Client: The target is an ABC transporter ATP-binding protein from Bacteroidales: MEKHPLHISSIELRHTLPAVFAGTPKRHSQIWEQDVKLERGNTYIIAAASGTGKSSMCAYIYGSRRDYSGTILFDNQNVADFNIDHWLALRRTALAYLPQELDLFPELSAWQNIELKRRLTDFTPPKRVEEWMEQLGIADRRDFPVGKMSIGQQQRVGIIRSLCQPFDFIMLDEPVSHLDAENNRLAAKMILDEALRQGAAVVATSVGNHLAIPQPIMLEL

The starting design is a 66-residue minibinder: MLEEWAKNVLENGDFDLDLSKKELEMLKEAAKVFRKAYKKADKKERKKLRKEFVKIMLFVFGADED

A model of the two together, with the target as the first chain:
């Protein structure tokens, strides 16, 4: 099944603040209670200390949590005005998201988890997924249940699955926290190559082990 | 309500939701894995499997759990 694709060129966070932080002392952040604009085609690293709301920021943009003050705009449209059908279309064609929890299904194999996203649009050919699995060193785990894989292997499955759709923005919440430097570099190259091919933005959060992309726009949360 | 839907799918293979053909095919493939595990599972494990299958449905549909 196919829906008309939606596209977004920019995401703005205008004076946003998680509701849990209301009334707390002023903090040093380039995002919370600031005006921030993220633009397609750029690469962002959101550097965060624990407890600064990095996962909340991604969830607010993805529309899965709404417990914030301030305004989020997609191409000058307030996301608070979007109905559920609009959100579903955005998540299928404009917004890709890898949460920190990965949201993989442990009973399903690596391939089956990836196919849950890939088949919704058929945007990504299966051959490319096979190549990505080889590049990230998990091809031998194709039919292996993800619940029995290491966390770093699961992160690699999650990364591949998140790439298996059209997107203008891909949000990656701590995507390489359990990867060594070599696998970080390989994952970063794969993500950047696909984002470049689609003309998309990459927005990756981390506490200390940053996605190894060259010359990112660094923002402190 | 969604857990009761999952119970009907995993016990009887009955999908009673307005899904696209592709979404239905994807859920049926996942259900084959889950039904096999469900038949072997005790009561506590069956409840976990039902909740997990609901999460798969929400993932395929593209909805959050709200």
């Amino acid at each position: 099944m196919e829906k008309h694709p939606l596209h977004i060129s920019s995401i703005e966070l205008r004076h946003t603040l998680p509701a849990v932080f209301a009334g707390t002392p002023k903090r040093h952040s380039q995002i919370w209670e600031q005006d921030v604009k993220l633009e397609r085609g750029n690469t962002y690293i959101i550097a965060a200390a624990s407890g600064t709301g990095k996962s909340s920021m991604c969830a607010y943009i993805y529309g899965s949590r709404r417990d914030y003050s301030g305004t989020i705009l997609f191409d000058n449209q307030n996301v608070a005005d979007f109905n559920i059908d609009h959100w579903l279309a955005l998540r299928r064609t404009a917004l890709a998201y890898l949460p920190q929890e990965l949201d993989l299904f442990p009973e399903l194999s690596a391939w089956q988890n990836i196919e849950l996203k890939r088949r919704l649009t058929d945007f990504t050919p299966p051959k490319r997924v096979e190549e990505w699995m080889e590049q990230l060193g998990i091809a031998d785990r194709r039919d292996f249940p993800v619940g029995k894989m290491s966390i770093g292997q699961q992160q690699r499955v999650g990364i591949i699955r998140s790439l298996c759709q059209p997107f203008d923005f891909i949000m990656l919440d701590e995507p390489v926290s359990h990867l060594d430097a070599e696998n970080n570099r390989l994952a970063a190259k794969m993500i950047l190559d696909e984002a470049l091919r689609q003309g998309a933005a990459v927005v990756a959060t981390s506490v200390g082990n940053h996605l190894a992309i060259p010359q990112p726009i660094m923002l402190e949360l | 309500m969604l857990e009761e839907w999952a119970k009907n799918v995993l016990e009887n293979g009955d999908f009673d939701l307005d899904l696209s053909k592709k979404e239905l095919e994807m859920l049926k493939e996942a259900a084959k894995v889950f039904r096999k595990a469900y038949k072997k599972a005790d009561k506590k494990e069956r409840k976990k499997l039902r909740k997990e299958f609901v999460k798969i449905m929400l993932f395929v549909f593209g909805a959050d759990e709200d």

Where do they meet?

Consultant: The binder's second and third helices cover a nonpolar patch on the target, formed by loop residues Phe105 and Leu108 and helical residues Leu116 and Leu120. Around it lie the target's charged Glu107, Arg119, Asp122, Arg91 and Arg92. All structures here, and all verdicts on stronger, weaker or unchanged binding, are computed rather than measured.

Client: Take Val60Met/Asp64Ser. The binder's Val60, in helix 3, grazes target Arg92, Leu116 and Leu120, while its loop residue Asp64 brushes target Gly63 and Ser64.

Consultant: Predicted affinity holds steady, so the starting design remains the current lead. Met60 rests against both leucines and Ser64 has no lasting partner. The fuller packing brings no evident gain in this pairing.

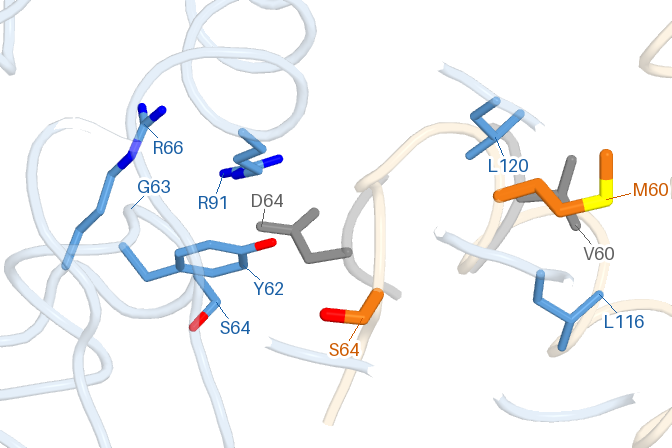
Val60Met/Asp64Ser is shown with old side chains gray, new ones orange and target residues blue, including Ser64, Leu116 and Leu120. Here and below, any dashes link polar atoms that lie close in one sampled model; the text counts only contacts that most of the models share.

Client: What about Phe59Asp? This helix 3 ring lies against target Phe105, Leu116, Lys117 and Arg161.

Consultant: The mutant scores below the current lead, and its placement is uncertain. A short carboxylate probably cannot stand in for a ring among nonpolar groups, even with positive charges nearby.

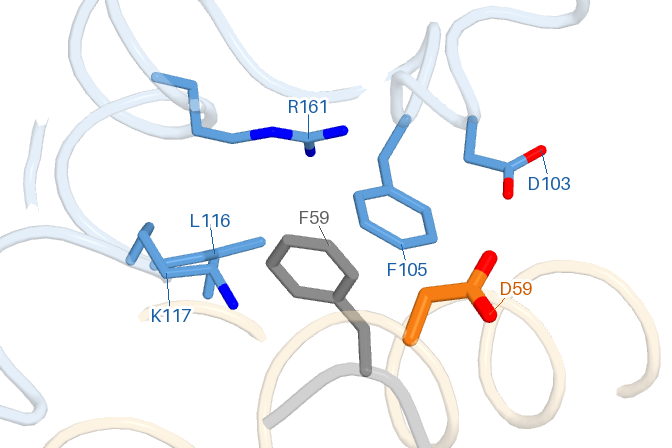
Phe59Asp is overlaid on the earlier pose beside target Phe105, Leu116, Lys117 and Arg161.

Client: Ser20Phe/Phe59Tyr keeps a ring there and changes a binder loop serine that has no regular contact.

Consultant: Predicted affinity falls, again without a reliable pose. Burying tyrosine's hydroxyl may be costly, although Phe20 could also be responsible.

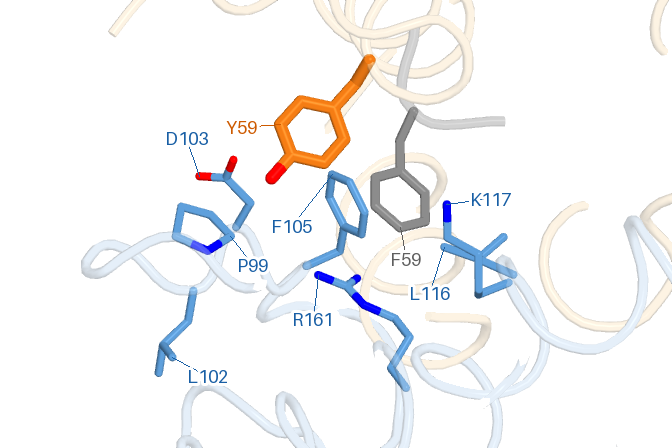
Phe59Tyr is overlaid on the earlier pose near target Asp103, Phe105 and Leu116.

Client: And Lys22Asp? In helix 2, the lysine forms a salt bridge with target Asp122 and a hydrogen bond to the backbone of target Arg119.

Consultant: Predicted binding is essentially unchanged, and the replacement is not kept. Asp22 finds no stable partner, which suggests that the lysine's polar links add little, as is common where water competes for them.

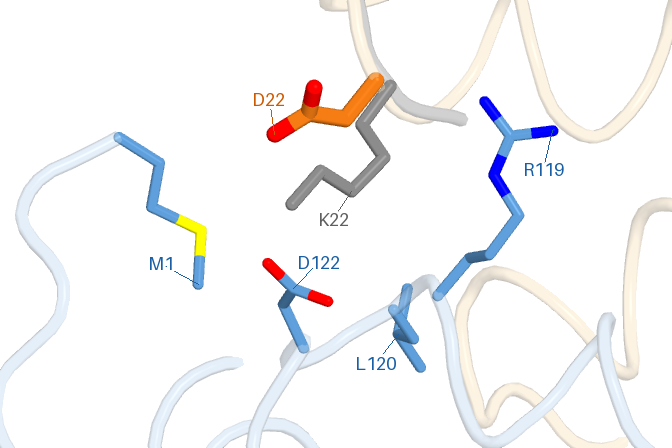
Lys22Asp appears beside target Arg119, Leu120 and Asp122.

Client: Next is Met26Ile/Glu52Arg. Met26, in helix 2, contacts target Leu116, Arg119 and Leu120, and Glu52, in helix 3, sits near target Glu107.

Consultant: Predicted affinity rises sharply, and this becomes the current lead. Ile26 keeps the same neighbours, while Arg52 lies along target Pro106 and Glu107 and forms a salt bridge with the latter. Turning repulsion into attraction is a likely explanation, but neither replacement is tested alone.

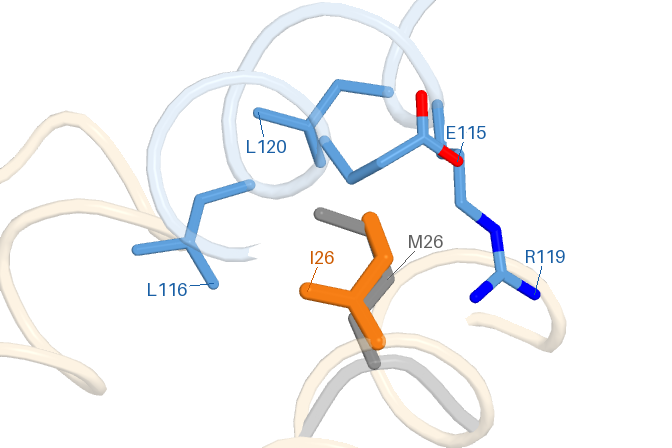
Met26Ile is shown against target Leu116, Arg119 and Leu120.

Client: How does Ile26Arg/Ile56Val fare? It changes that new isoleucine and one in helix 3 that touches target Phe105 and Leu116.

Consultant: It scores far below the current lead and cannot be placed with confidence. Arg26 would bring positive charge next to the target's leucines and Arg119, and Val56 might leave a gap. Either could contribute.

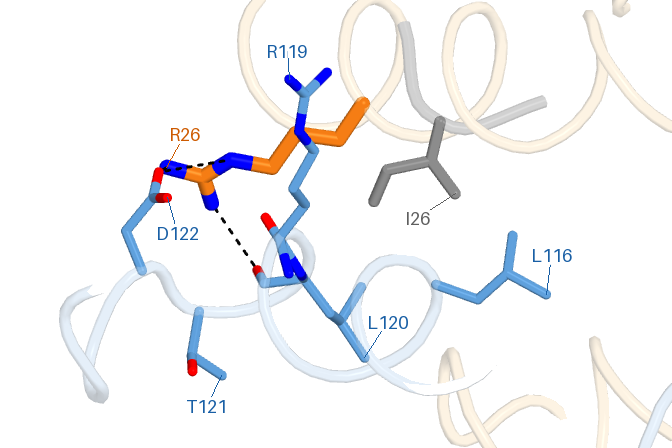
Ile26Arg is drawn with target Leu116, Arg119, Leu120 and Asp122.

Client: Consider Ser20Val/Phe34Arg. Binder Ser20 has no steady partner, and Phe34, in helix 2, leans on target Glu107 and Leu108.

Consultant: The pair is predicted to diminish binding greatly. Neither new residue holds on to the target. Binder Glu25 and Ile26 lose target Arg119, though binder Phe59 and Phe61 pick up target Tyr62 and Leu120, respectively. Losing the ring plausibly unsettles the interface, and a nearby glutamate does not guarantee arginine a salt bridge.

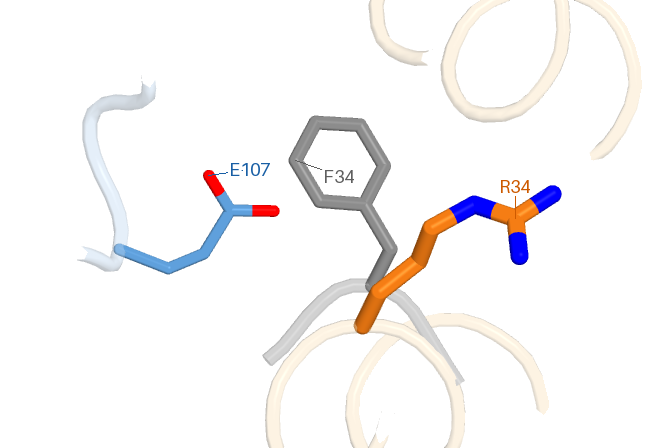
Phe34Arg is shown near target Glu107, with the old binder superimposed on the new pose.

Client: What does Ile56Ala do alone, at the position facing target Phe105 and Leu116?

Consultant: Predicted affinity falls steeply. Ala56 still reaches Phe105 but not Leu116. New contacts elsewhere, including a salt bridge from binder Glu29 to target Arg119, do not compensate. Isoleucine's bulk seems necessary to span the two nonpolar residues.

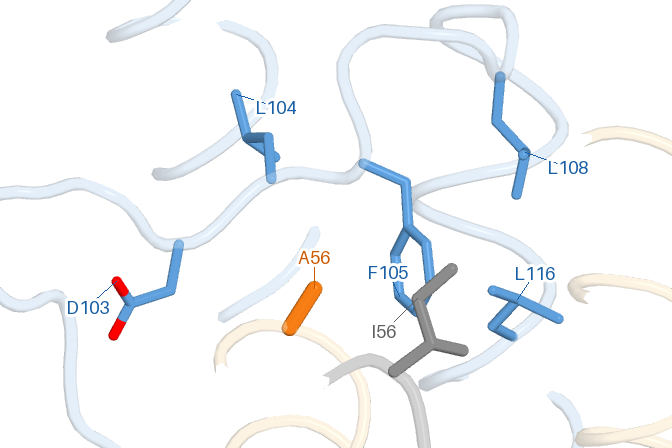
Ile56Ala appears among target Phe105, Leu108 and Leu116.

Client: And Gly62Glu? The backbone of this binder loop residue hydrogen-bonds to target Arg91.

Consultant: It scores about level with the current lead, which stays. Glu62 only skims target Leu88 and Arg91, so the opposite charges apparently fail to form a useful pair.

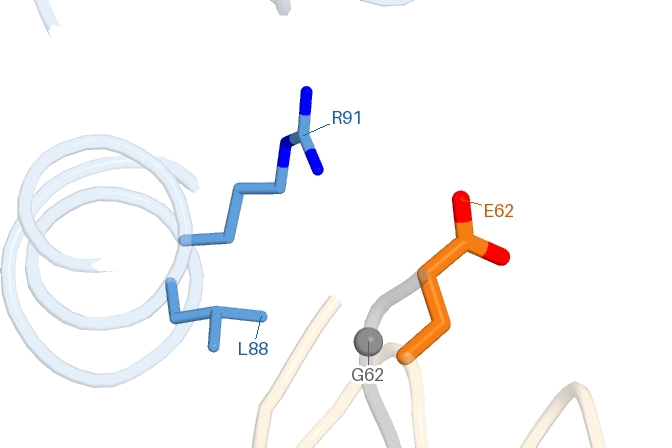
Gly62Glu is drawn beside target Leu88 and Arg91.

Client: In Lys55Leu/Ile56Phe, helix 3 changes twice. Lys55 lightly touches target Phe105, and Ile56 spans target Phe105 and Leu116.

Consultant: This mutant scores far below the current lead. Leu55 meets target Asp103, while Phe56 keeps Phe105 but loses Leu116. Other contacts shift, with binder Glu29 replacing Glu25 at target Arg119. Leu55 may share the blame, but alanine and phenylalanine both miss Leu116, suggesting that shape matters at position 56.

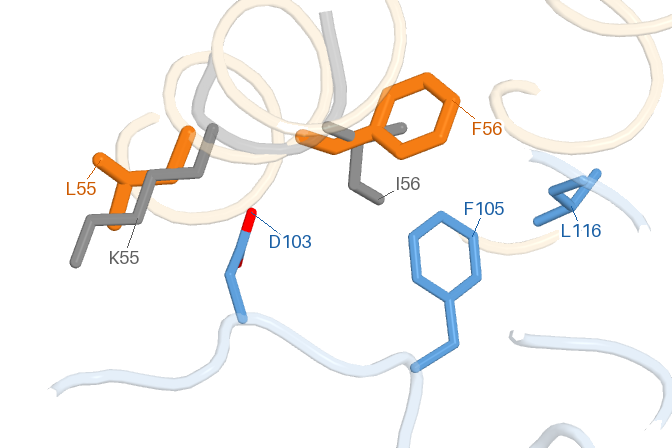
Lys55Leu/Ile56Phe is shown with target Asp103, Phe105 and Leu116, the old binder superimposed on the new pose.

Client: What of Phe34Tyr/Glu45Lys? Phe34 rests on target Glu107 and Leu108, and Glu45, in helix 3, has no persistent contact.

Consultant: Together they are predicted to boost binding, and both enter the current lead. Tyr34 preserves the ring's packing and adds a hydrogen bond to Glu107. Lys45 makes no steady contact in this model, although its charge may suit that acidic neighbourhood. The credit cannot be divided.

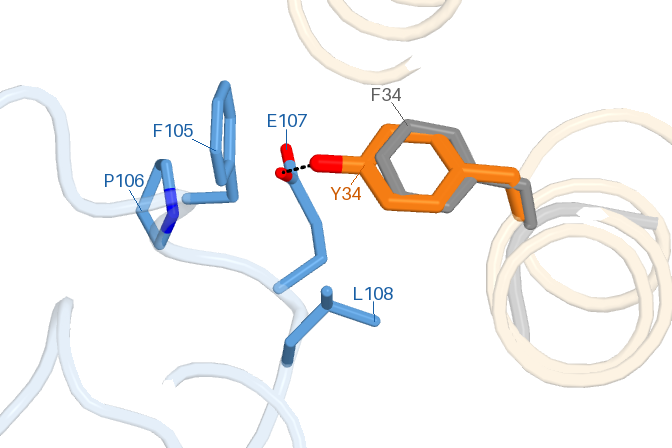
Phe34Tyr appears beside target Pro106, Glu107 and Leu108.

Client: Glu23Arg/Ala30Leu alters helix 2, where Glu23 pairs with target Arg92 and Ala30 touches target Leu108.

Consultant: Predicted affinity falls a long way. Arg23 loses the salt bridge, and although Leu30 still touches Leu108, binder Ile26 parts from target Leu116 and Leu120. The larger leucine may wedge the helix away, and the reversed charge may repel Arg92.

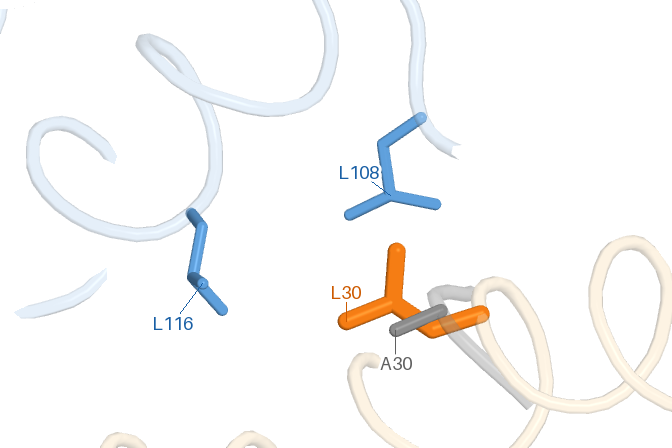
Ala30Leu is drawn with target Leu108 and Leu116.

Client: How about Phe61Arg? That ring, at the end of helix 3, sits against target Leu88.

Consultant: It scores above the current lead and takes its place. Arg61 only brushes target Leu88 and Arg92, and binder Val60 loses its backbone hydrogen bond to Arg92. These contacts do not explain the gain.

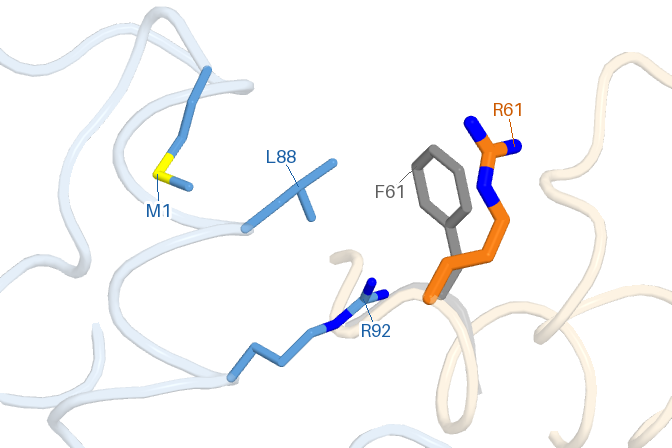
Phe61Arg is shown near target Leu88 and Arg92.

Client: And Ile26Val, shortening the side chain that meets target Leu116, Arg119 and Leu120?

Consultant: Predicted affinity hardly moves, so Ile26 stays. Valine retains all three neighbours, binder Lys22 and Val60 now reach Leu120, and Val60 regains its hydrogen bond to target Arg92. Small adjustments may offset the missing carbon.

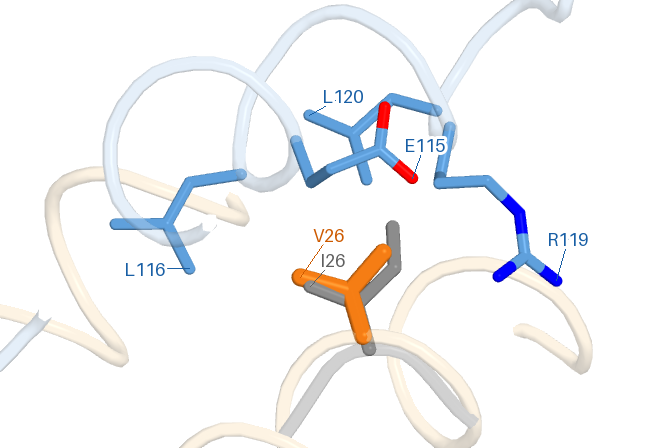
Ile26Val appears against target Leu116, Arg119 and Leu120.

Client: What happens with Lys22Tyr? In the current lead, that lysine pairs with target Asp122.

Consultant: The replacement is predicted to diminish binding and is dropped. Tyr22 makes only glancing contact with target Arg119 and Leu120. Aspartate also gives up the salt bridge, without penalty in the starting design, so the bulky ring or the changed background is a likelier cause.

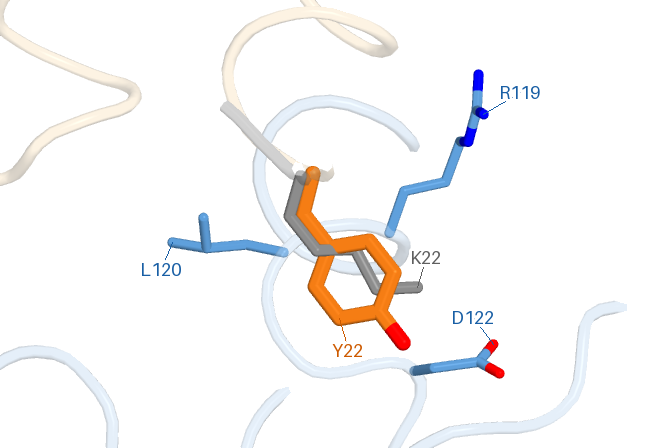
Lys22Tyr is drawn beside target Arg119, Leu120 and Asp122.

Client: Which design is best overall?

Consultant: The one carrying Met26Ile/Phe34Tyr/Glu45Lys/Glu52Arg/Phe61Arg, which scores far above the start and has a confidently predicted interface. Its sequence is: MLEEWAKNVLENGDFDLDLSKKELEILKEAAKVYRKAYKKADKKKRKKLRKRFVKIMLFVRGADED

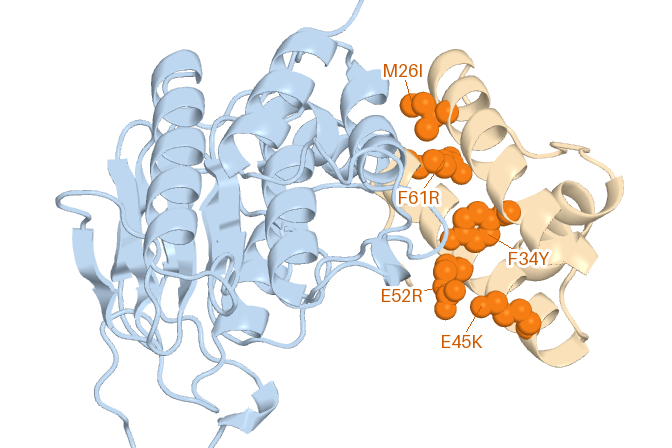
The whole final complex shows the target in pale blue, the binder in pale orange and side chains that differ from the start as orange spheres.

Client: So what does this target want from a binder?

Consultant: The predictions favor a closely fitted nonpolar core. Binder Ile56 and Phe59 cover target Phe105 and Leu116, while isoleucine or valine at binder position 26 meets target Leu116 and Leu120. The binder's small Ala30, its Val33 and a ring at position 34 cover target Leu108.

They also favor positive charges and hydrogen-bond donors around target Glu107. The binder supplies Arg52, Tyr34 and Lys45, which forms a salt bridge there in the final model, though each arrives alongside another replacement. At the rim, binder Glu23 and Glu25 pair with target Arg92 and Arg119, respectively. Arginine is preferred to phenylalanine at binder position 61, for unclear reasons, and positions 60, 62 and 64 tolerate the replacements tried.

The clearest things to avoid in the binder are alanine at 56, aspartate at 59 and tyrosine at 22. Paired replacements argue, less directly, against arginine at 23, 26 or 34, leucine at 30, glutamate at 52, valine or phenylalanine at 56, and tyrosine at 59.